Researcher: The site mixes positive and negative side chains with a few exposed hydrophobic ones, so an antibody must pay for stripping water from charges of both signs. The target is putative replication factor A protein 3 from Pulicidae, possibly a single domain of it.

Target sequence: MTVKKANGAYMRTCNGMVSLTGLVNNVDSSGRYLNIETTDKINVKVVLNEPLSEALHGWVEIVGQPMGKDTINCSQYVIIQAEKDAEEFDVKAYNYLVHLLNNAHDAFLFEP

Starting antibody Fv: VH: EVKLHQSGAELVNPGASVKISCKAPGYNLATMYIEWVKQRPGHGLEWIGEILSVLGKTNYNEKFKDKATFTADTSSNTAYMQLSSLTSDDSAVYYCAKGDYDYWGQGTTVTVSS VL: DIELTQSPSSMYASLGERVTITCKASQDIRRYLNWFQQKPGKSPKTLIYHANLLEDGVPSRFSGSGSGQDYSLIISSLEFEDMGIYYCLQDYSDPETFGGGTKLELK

Structure prediction before any mutation:
Amino acid sequence: MTVKKANGAYMRTCNGMVSLTGLVNNVDSSGRYLNIETTDKINVKVVLNEPLSEALHGWVEIVGQPMGKDTINCSQYVIIQAEKDAEEFDVKAYNYLVHLLNNAHDAFLFEP
Amino acid sequence: EVKLHQSGAELVNPGASVKISCKAPGYNLATMYIEWVKQRPGHGLEWIGEILSVLGKTNYNEKFKDKATFTADTSSNTAYMQLSSLTSDDSAVYYCAKGDYDYWGQGTTVTVSS
Amino acid sequence: DIELTQSPSSMYASLGERVTITCKASQDIRRYLNWFQQKPGKSPKTLIYHANLLEDGVPSRFSGSGSGQDYSLIISSLEFEDMGIYYCLQDYSDPETFGGGTKLELK
């Protein structure tokens, strides 16, 4: 895996492709934009390669290139959890993982 | 669709303060980067700074750090910029915008009387 | 602060002409450059983001190019509705800064 896991805050500091997870707020009327709320509650506009023909709901993973502070060009996406299923995605665990991967590299690696 | 709506024009006395509002109906404004921009004839456009209230973050252009203060009220879903100690140099149109500028407010004209 | 120098400061052009507006940054801004159009009495409207990506709803006669310090906005065939003032903005380094603008008038 050559992409870095991010959230809204860390996306702004990333230079390359990222994996960004969020809850879908809406798809615009053209189907070309997806608005998500990231695991750290930041609105991000997702520019899609191919227009969606149907509504999209629930938790998604976006793999793409950040184009600014709150815009990402999507290379691919994966639906993690469909809407109307009871349990929410574990945002606290995800944000903790993102923090570890970006800030505490050597301190949290337990090597013999 | 996101649309940014700003408060109306202000005519104010020198030395006073003014508070400009910015709303984004249909979106939770606390989750959005909100940019503030000044436009004067002959001086072009100037970035004042930004706020991202969900993270408690503000970034000010050093030029404006003693002039402008950004706040947000989550209960009314409104961002504010307060301008203090007004002088004639503060007469301008002020805009709010979304972080990557895909949406702009309509502008708020502030006129500081002599 | 990063300075953006736009050229020309104003110009006249005829319908159907190809128009090129340039924006030169005082240092490498890594394609974090936006182009805006502003019509009299209106807010700016984003045309191009990240140097060459067209904002949705913007006519395809608009395009952007460039890298490093040198960027261009191109209108392939000028239309009446394209009159106004054009600005560039860099969002690479704080403070964000705008170019001085280019006023485009129909001849």

Modeller: All structures here are computed, and each substitution's effect is inferred from a predicted interface rather than measured. Numbering runs sequentially along each chain, not by an antibody scheme.

Researcher: The starting Fv is the current lead. What about heavy Tyr27Ser+Gly99Tyr? In CDR-H1, Tyr27 grazes target Asn26 and Asn35; in CDR-H3, Gly99 grazes target Lys69 and Asp70.

Modeller: The pair is expected to reduce affinity greatly. No reliable pose emerges. A ring may not fit in the glycine's place, but either substitution could be responsible.

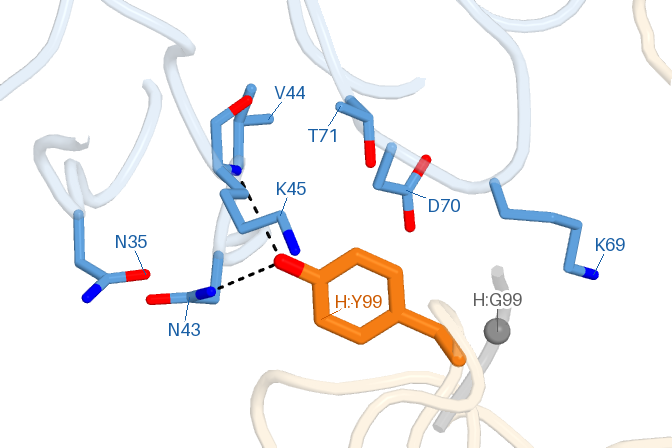
Heavy Gly99Tyr near target Asn43, Lys69 and Asp70, with the old side chain gray, the new one orange and target residues blue. These views use one predicted model apiece and draw its polar contacts as dashes; the text follows the consensus of the predictions, so the two can differ.

Researcher: And heavy Tyr27Phe+Leu52Val+Leu55Ile+Asp100Phe? In CDR-H2, Leu52 rests on target Ile42, and Leu55 brushes target Ala9, Asp40 and Ile42. Asp100 lies against the target's Gly68 to Asp70 loop, hydrogen bonding to the backbone from Lys69 to Thr71 and to the Thr71 side chain.

Modeller: This candidate is far inferior by the score, and its placement is uncertain. Phenylalanine cannot make the aspartate's side-chain hydrogen bonds, though four simultaneous changes obscure the cause.

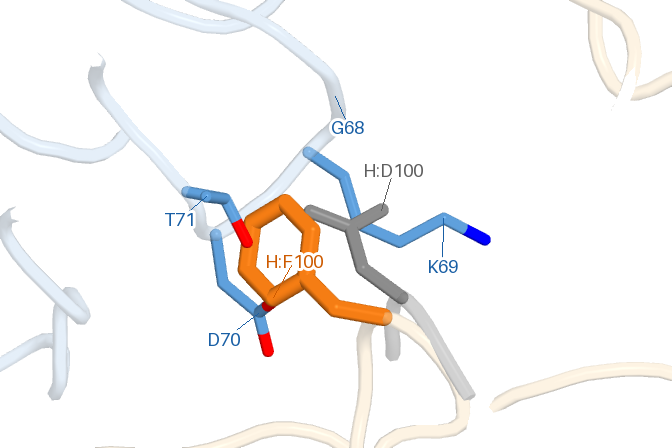
Heavy Asp100Phe, laid onto the earlier pose, beside target Gly68 to Thr71.

Researcher: What does heavy Asp100Leu do alone? The aspartate makes those bonds but also sits near a like charge, target Asp70.

Modeller: It is expected to reduce affinity sharply, leaving no dependable pose. A bulky hydrocarbon against polar backbone probably costs more than relieving the repulsion gains.

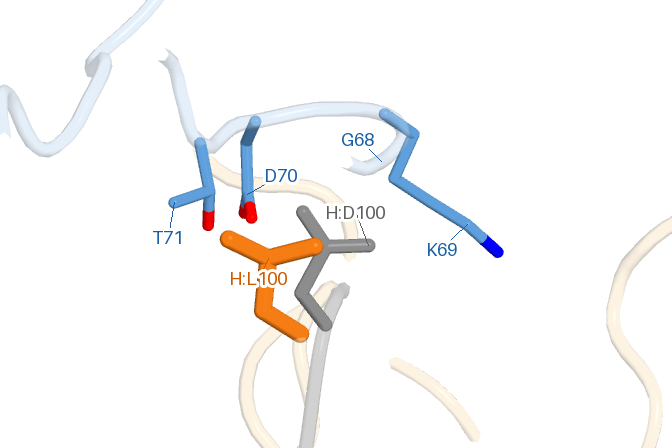
Heavy Asp100Leu, laid onto the earlier pose, beside target Gly68 to Thr71.

Researcher: Consider heavy Tyr27Val+Leu52Trp+Lys98Tyr with light Tyr49Arg. Heavy Lys98 forms a salt bridge with target Asp70, and light Tyr49, in the framework, lies on target Met67.

Modeller: By the score it is far inferior. With no settled pose, I cannot distinguish a lost charge pair from crowding at target Ile42 or poorer cover for target Met67.

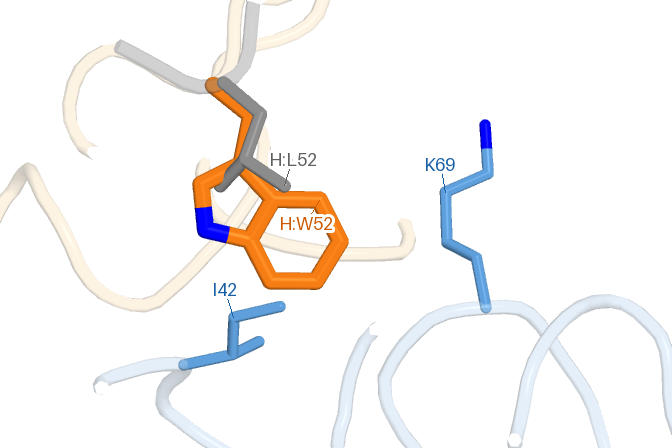
Heavy Leu52Trp, laid onto the earlier pose, near target Ile42 and Lys69.

Researcher: How about heavy Tyr33Trp+Glu35Ala? Tyr33 lies against target Arg12 and Lys69, and Glu35 pairs with that lysine.

Modeller: Together they are expected to reduce affinity. The tryptophan keeps only target Lys69, alanine hardly reaches it, and light Asp56 loses its salt bridge to target Arg32. Poorer accommodation of the target's positive charges is a plausible cause.

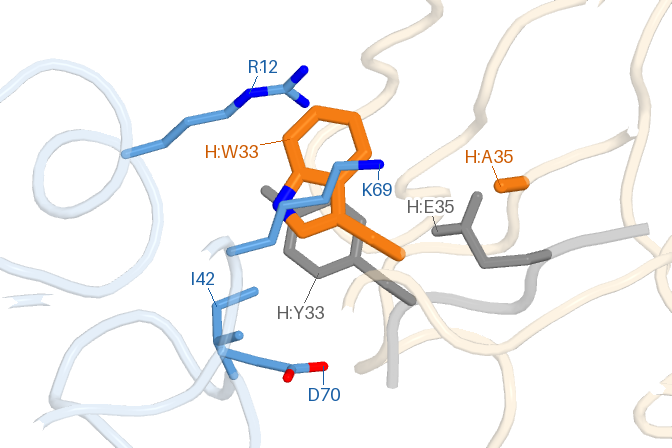
Heavy Tyr33Trp+Glu35Ala with target Arg12, Ile42, Lys69 and Asp70.

Researcher: Heavy Asp100Glu with light Asp56Glu lengthens two acids. The first binds the target's Lys69 loop; the second, in CDR-L2, pairs with target Arg32 and touches target Tyr33.

Modeller: That is much inferior by the score and yields no trustworthy pose. Charge is conserved, so reach or geometry probably matters at one or both positions.

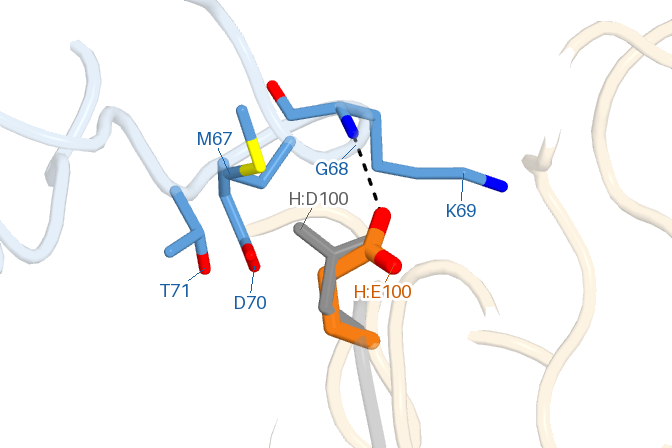
Heavy Asp100Glu beside target Met67 to Thr71.

Researcher: What if heavy Glu35Arg reverses the charge that pairs with target Lys69?

Modeller: It is expected to reduce affinity. The arginine sits near the lysine's like charge. A few contacts appear elsewhere, but the salt bridges from heavy Glu50 to target Arg12 and heavy Lys98 to target Asp70 vanish. Repulsion likely unsettles this charged network.

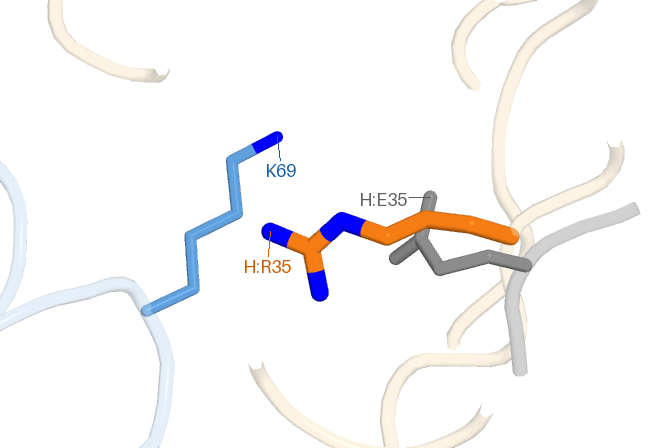
Heavy Glu35Arg beside target Lys69.

Researcher: And heavy Gly99Asp, where the glycine only skims target Lys69 and Asp70?

Modeller: The candidate is inferior by the score. The aspartate pairs with target Arg12, but in a different pose, suggesting that the original arrangement does not readily take a side chain here.

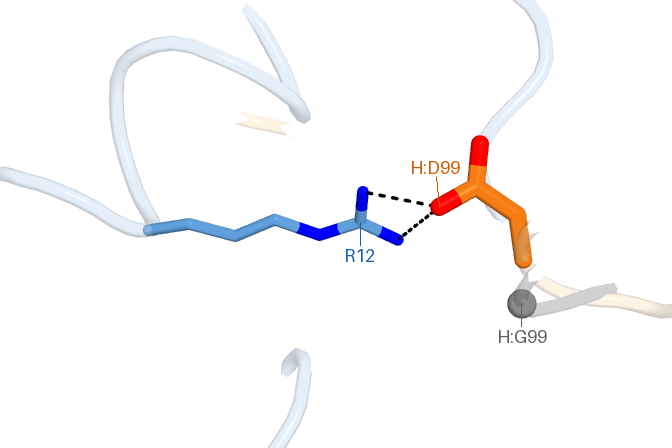
Heavy Gly99Asp with target Arg12, the old binder laid onto the new pose.

Researcher: Heavy Gly99Met puts a flexible, uncharged side chain in that spot.

Modeller: It is expected to reduce affinity severely, and no convincing pose forms. The loop may need glycine's small size or backbone freedom.

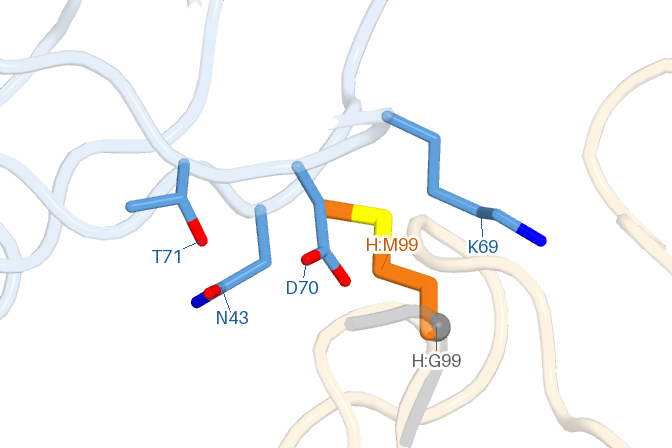
Heavy Gly99Met, laid onto the earlier pose, near target Asn43, Lys69, Asp70 and Thr71.

Researcher: What about light Arg30Asp in CDR-L1? The arginine has no persistent contact with the target.

Modeller: It is superior by the score and becomes the current lead. The aspartate makes no lasting contact either, so contacts do not explain the gain. Longer-range electrostatics is one possibility.

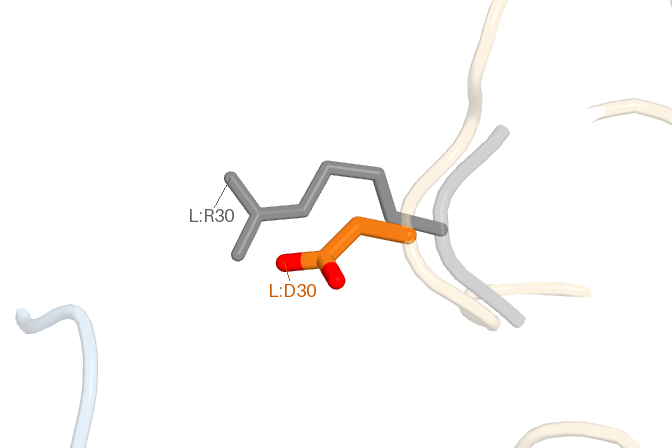
Light Arg30Asp, with no target residue close enough to draw.

Researcher: On that lead, take heavy Thr31Gln+Met32Tyr+Ile34Phe with light Leu53His. Heavy Thr31 touches target Lys41 and Ile42 and bonds backbone to backbone with target Asn43, which heavy Met32 grazes. Heavy Ile34 has no steady contact, and light Leu53 rests on target Met67.

Modeller: The set is expected to enhance affinity and is carried forward. Heavy Gln31 keeps the backbone bond and adds hydrogen bonds to target Glu37 and the target Lys41 backbone. Heavy Tyr32 settles on target Asn43, heavy Phe34 stays out of contact, and light His53 still covers target Met67. Light Tyr32 gains hydrogen bonds, while both salt bridges to target Lys45 disappear. A better polar fit along the target strand may help, but no substitution is isolated.

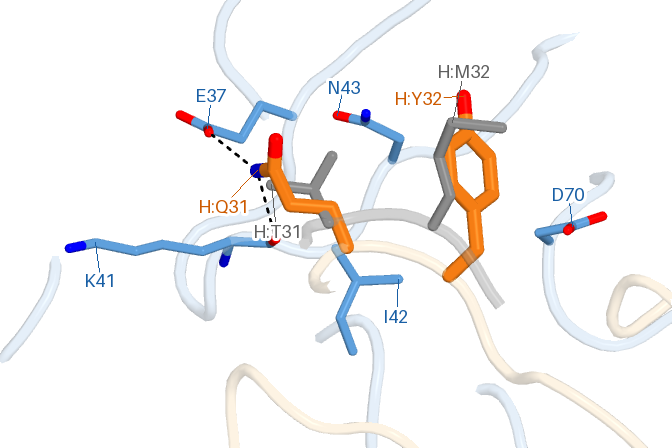
Heavy Thr31Gln+Met32Tyr with target Glu37, Lys41, Ile42, Asn43 and Asp70.

Researcher: And light Tyr32Asn+Asp91Gly? Tyr32 now touches target Asn15 and hydrogen bonds to target Gln65 and the backbone of target Cys14 and Pro66. Asp91, in CDR-L3, has no stable contact.

Modeller: This pair is superior by the score and joins the current lead. Yet the asparagine only brushes target Asn15, the glycine makes no steady contact, and light Glu96 loses a salt bridge to target Arg12. The contacts leave the improvement unexplained.

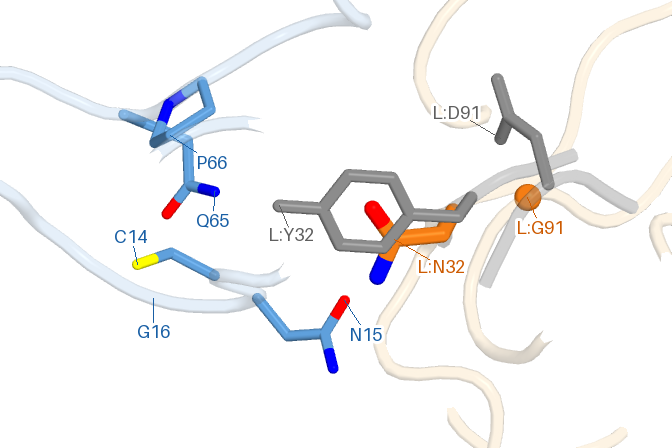
Light Tyr32Asn+Asp91Gly near target Cys14, Asn15, Gln65 and Pro66.

Researcher: Take heavy Asn59Leu+Asp100Gly with light Tyr49Met+Glu96Asp. Heavy Asn59 skims target Arg12, heavy Asp100 grips the target loop, light Tyr49 covers target Met67, and light Glu96 pairs with target Lys69.

Modeller: Expected affinity is about unchanged, so the current lead stays. The other three positions keep their partners, while heavy Gly100 makes just a backbone hydrogen bond to target Asp70. Heavy Asp102 regains target Lys45. The aspartate at heavy 100 is therefore dispensable in this combination, perhaps because glycine adds no bulk and removes a repulsion.

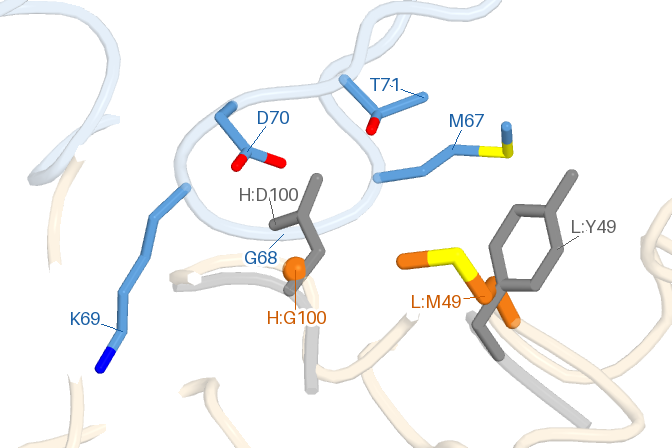
Heavy Asp100Gly and light Tyr49Met beside target Met67 to Thr71.

Researcher: What of heavy Val54Leu+Gly99Ala+Asp100Ser with light His53Leu? Besides the two CDR-H3 residues at the target loop, this changes heavy Val54 on target Lys41 and light His53 on target Met67.

Modeller: It is far inferior by the score. Both leucines keep those contacts, the alanine presses on target Lys69, and the serine bonds only to target Asp70. Filling heavy 99 again is suspect, though the lost aspartate bonds could contribute.

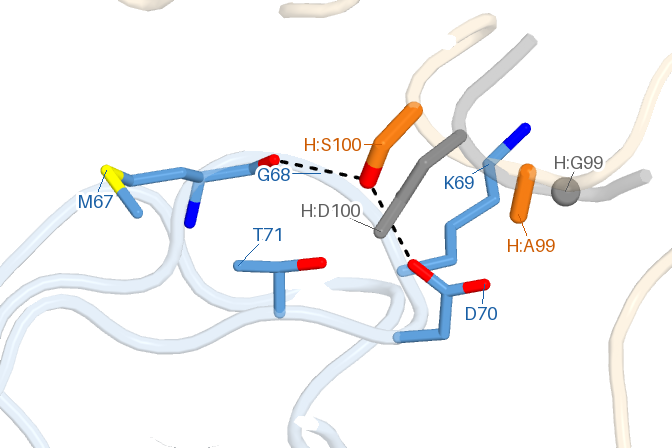
Heavy Asp100Ser+Gly99Ala beside target Met67 to Thr71.

Researcher: And heavy Leu52Val+Leu55Ile without other changes? The leucines rest on target Ile42 and Asp40, respectively.

Modeller: The candidate is roughly level by the score and is not adopted. Valine keeps target Ile42, and isoleucine reaches target Ala9, Asp40 and Ile42, while light Asp56 loses target Arg32. This patch seems to tolerate similar aliphatic shapes.

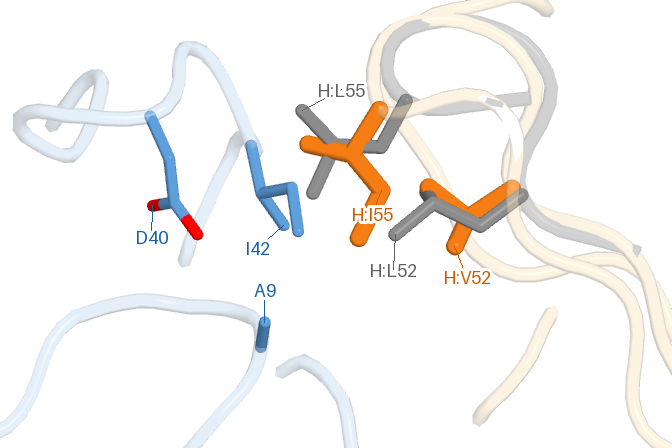
Heavy Leu55Ile+Leu52Val with target Ala9, Asp40 and Ile42.

Researcher: Consider heavy Gly99Arg with light Asn32Lys. The old residues lightly touch target Lys69 and Asp70, and target Asn15, respectively.

Modeller: These are expected to reduce affinity greatly. The arginine bonds to target Asn35 and the lysine lies on target Asn15, but heavy Asp100 no longer rests against target Asp70. Bulk at heavy 99 may disturb the loop, although the lysine could share the blame.

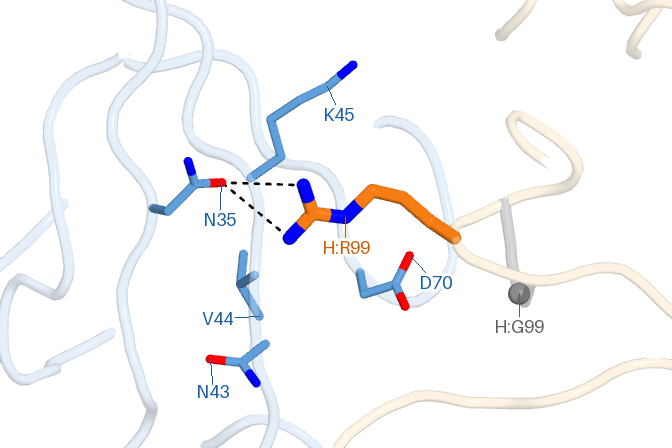
Heavy Gly99Arg near target Asn35, Asn43, Lys45 and Asp70, the old binder laid onto the new pose.

Researcher: How about heavy Gln31Tyr with light Asp94His? The glutamine hydrogen bonds to target Glu37, Lys41 and Asn43, and the aspartate pairs with target Arg12.

Modeller: By the score this is far inferior. The tyrosine keeps the backbone bond to target Asn43 but loses the other two. The histidine touches and hydrogen bonds to target Arg12, whose salt bridge passes to light Glu96. Either exchange may weaken the polar fit.

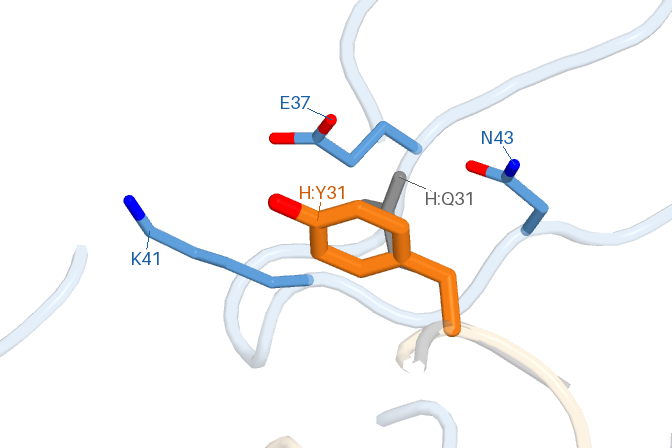
Heavy Gln31Tyr with target Glu37, Lys41 and Asn43.

Researcher: Which design comes out best overall?

Modeller: The current lead, with heavy Thr31Gln+Met32Tyr+Ile34Phe and light Arg30Asp+Tyr32Asn+Leu53His+Asp91Gly. It is far superior to the start by the score, with a confidently predicted interface.

Its sequence: VH: EVKLHQSGAELVNPGASVKISCKAPGYNLAQYYFEWVKQRPGHGLEWIGEILSVLGKTNYNEKFKDKATFTADTSSNTAYMQLSSLTSDDSAVYYCAKGDYDYWGQGTTVTVSS VL: DIELTQSPSSMYASLGERVTITCKASQDIDRNLNWFQQKPGKSPKTLIYHANHLEDGVPSRFSGSGSGQDYSLIISSLEFEDMGIYYCLQGYSDPETFGGGTKLELK

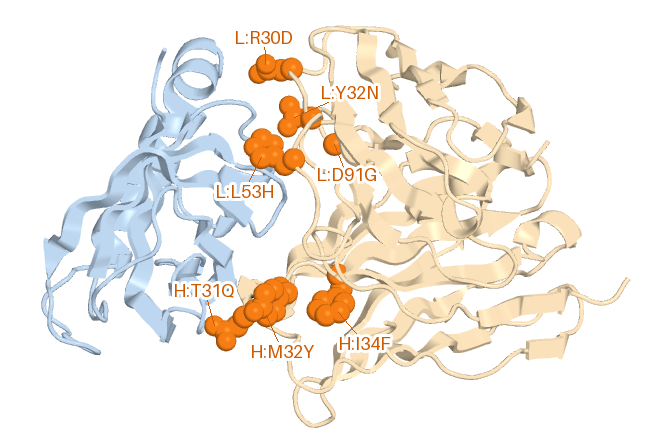
The final complex, target pale blue and binder pale orange, with side chains that differ from the start as orange spheres.

Researcher: So what does this target want from a binder?

Modeller: The predictions favor acids around its positive charges: heavy Glu35, heavy Glu50 and light Glu96 at target Lys69, and heavy Glu50 and light Asp94 at target Arg12, with heavy Tyr33 against both. Heavy Lys98 answers target Asp70. At the target's Lys69 loop, they favor glycine at heavy 99 and aspartate at heavy 100, where glycine is tolerated in one combination.

Along the target strands, the favored design uses heavy Gln31 for hydrogen bonds, heavy Tyr32 on target Asn43, and modest aliphatic side chains at heavy 52, 54 and 55. Light Tyr49, His50 and His53 cover target Met67. Away from direct contact, light 30 does better with aspartate than arginine.

The predictions argue against any side chain at heavy 99, bulk at heavy 100 and positive charge at heavy 35. Extra contacts alone are no guarantee of better predicted affinity.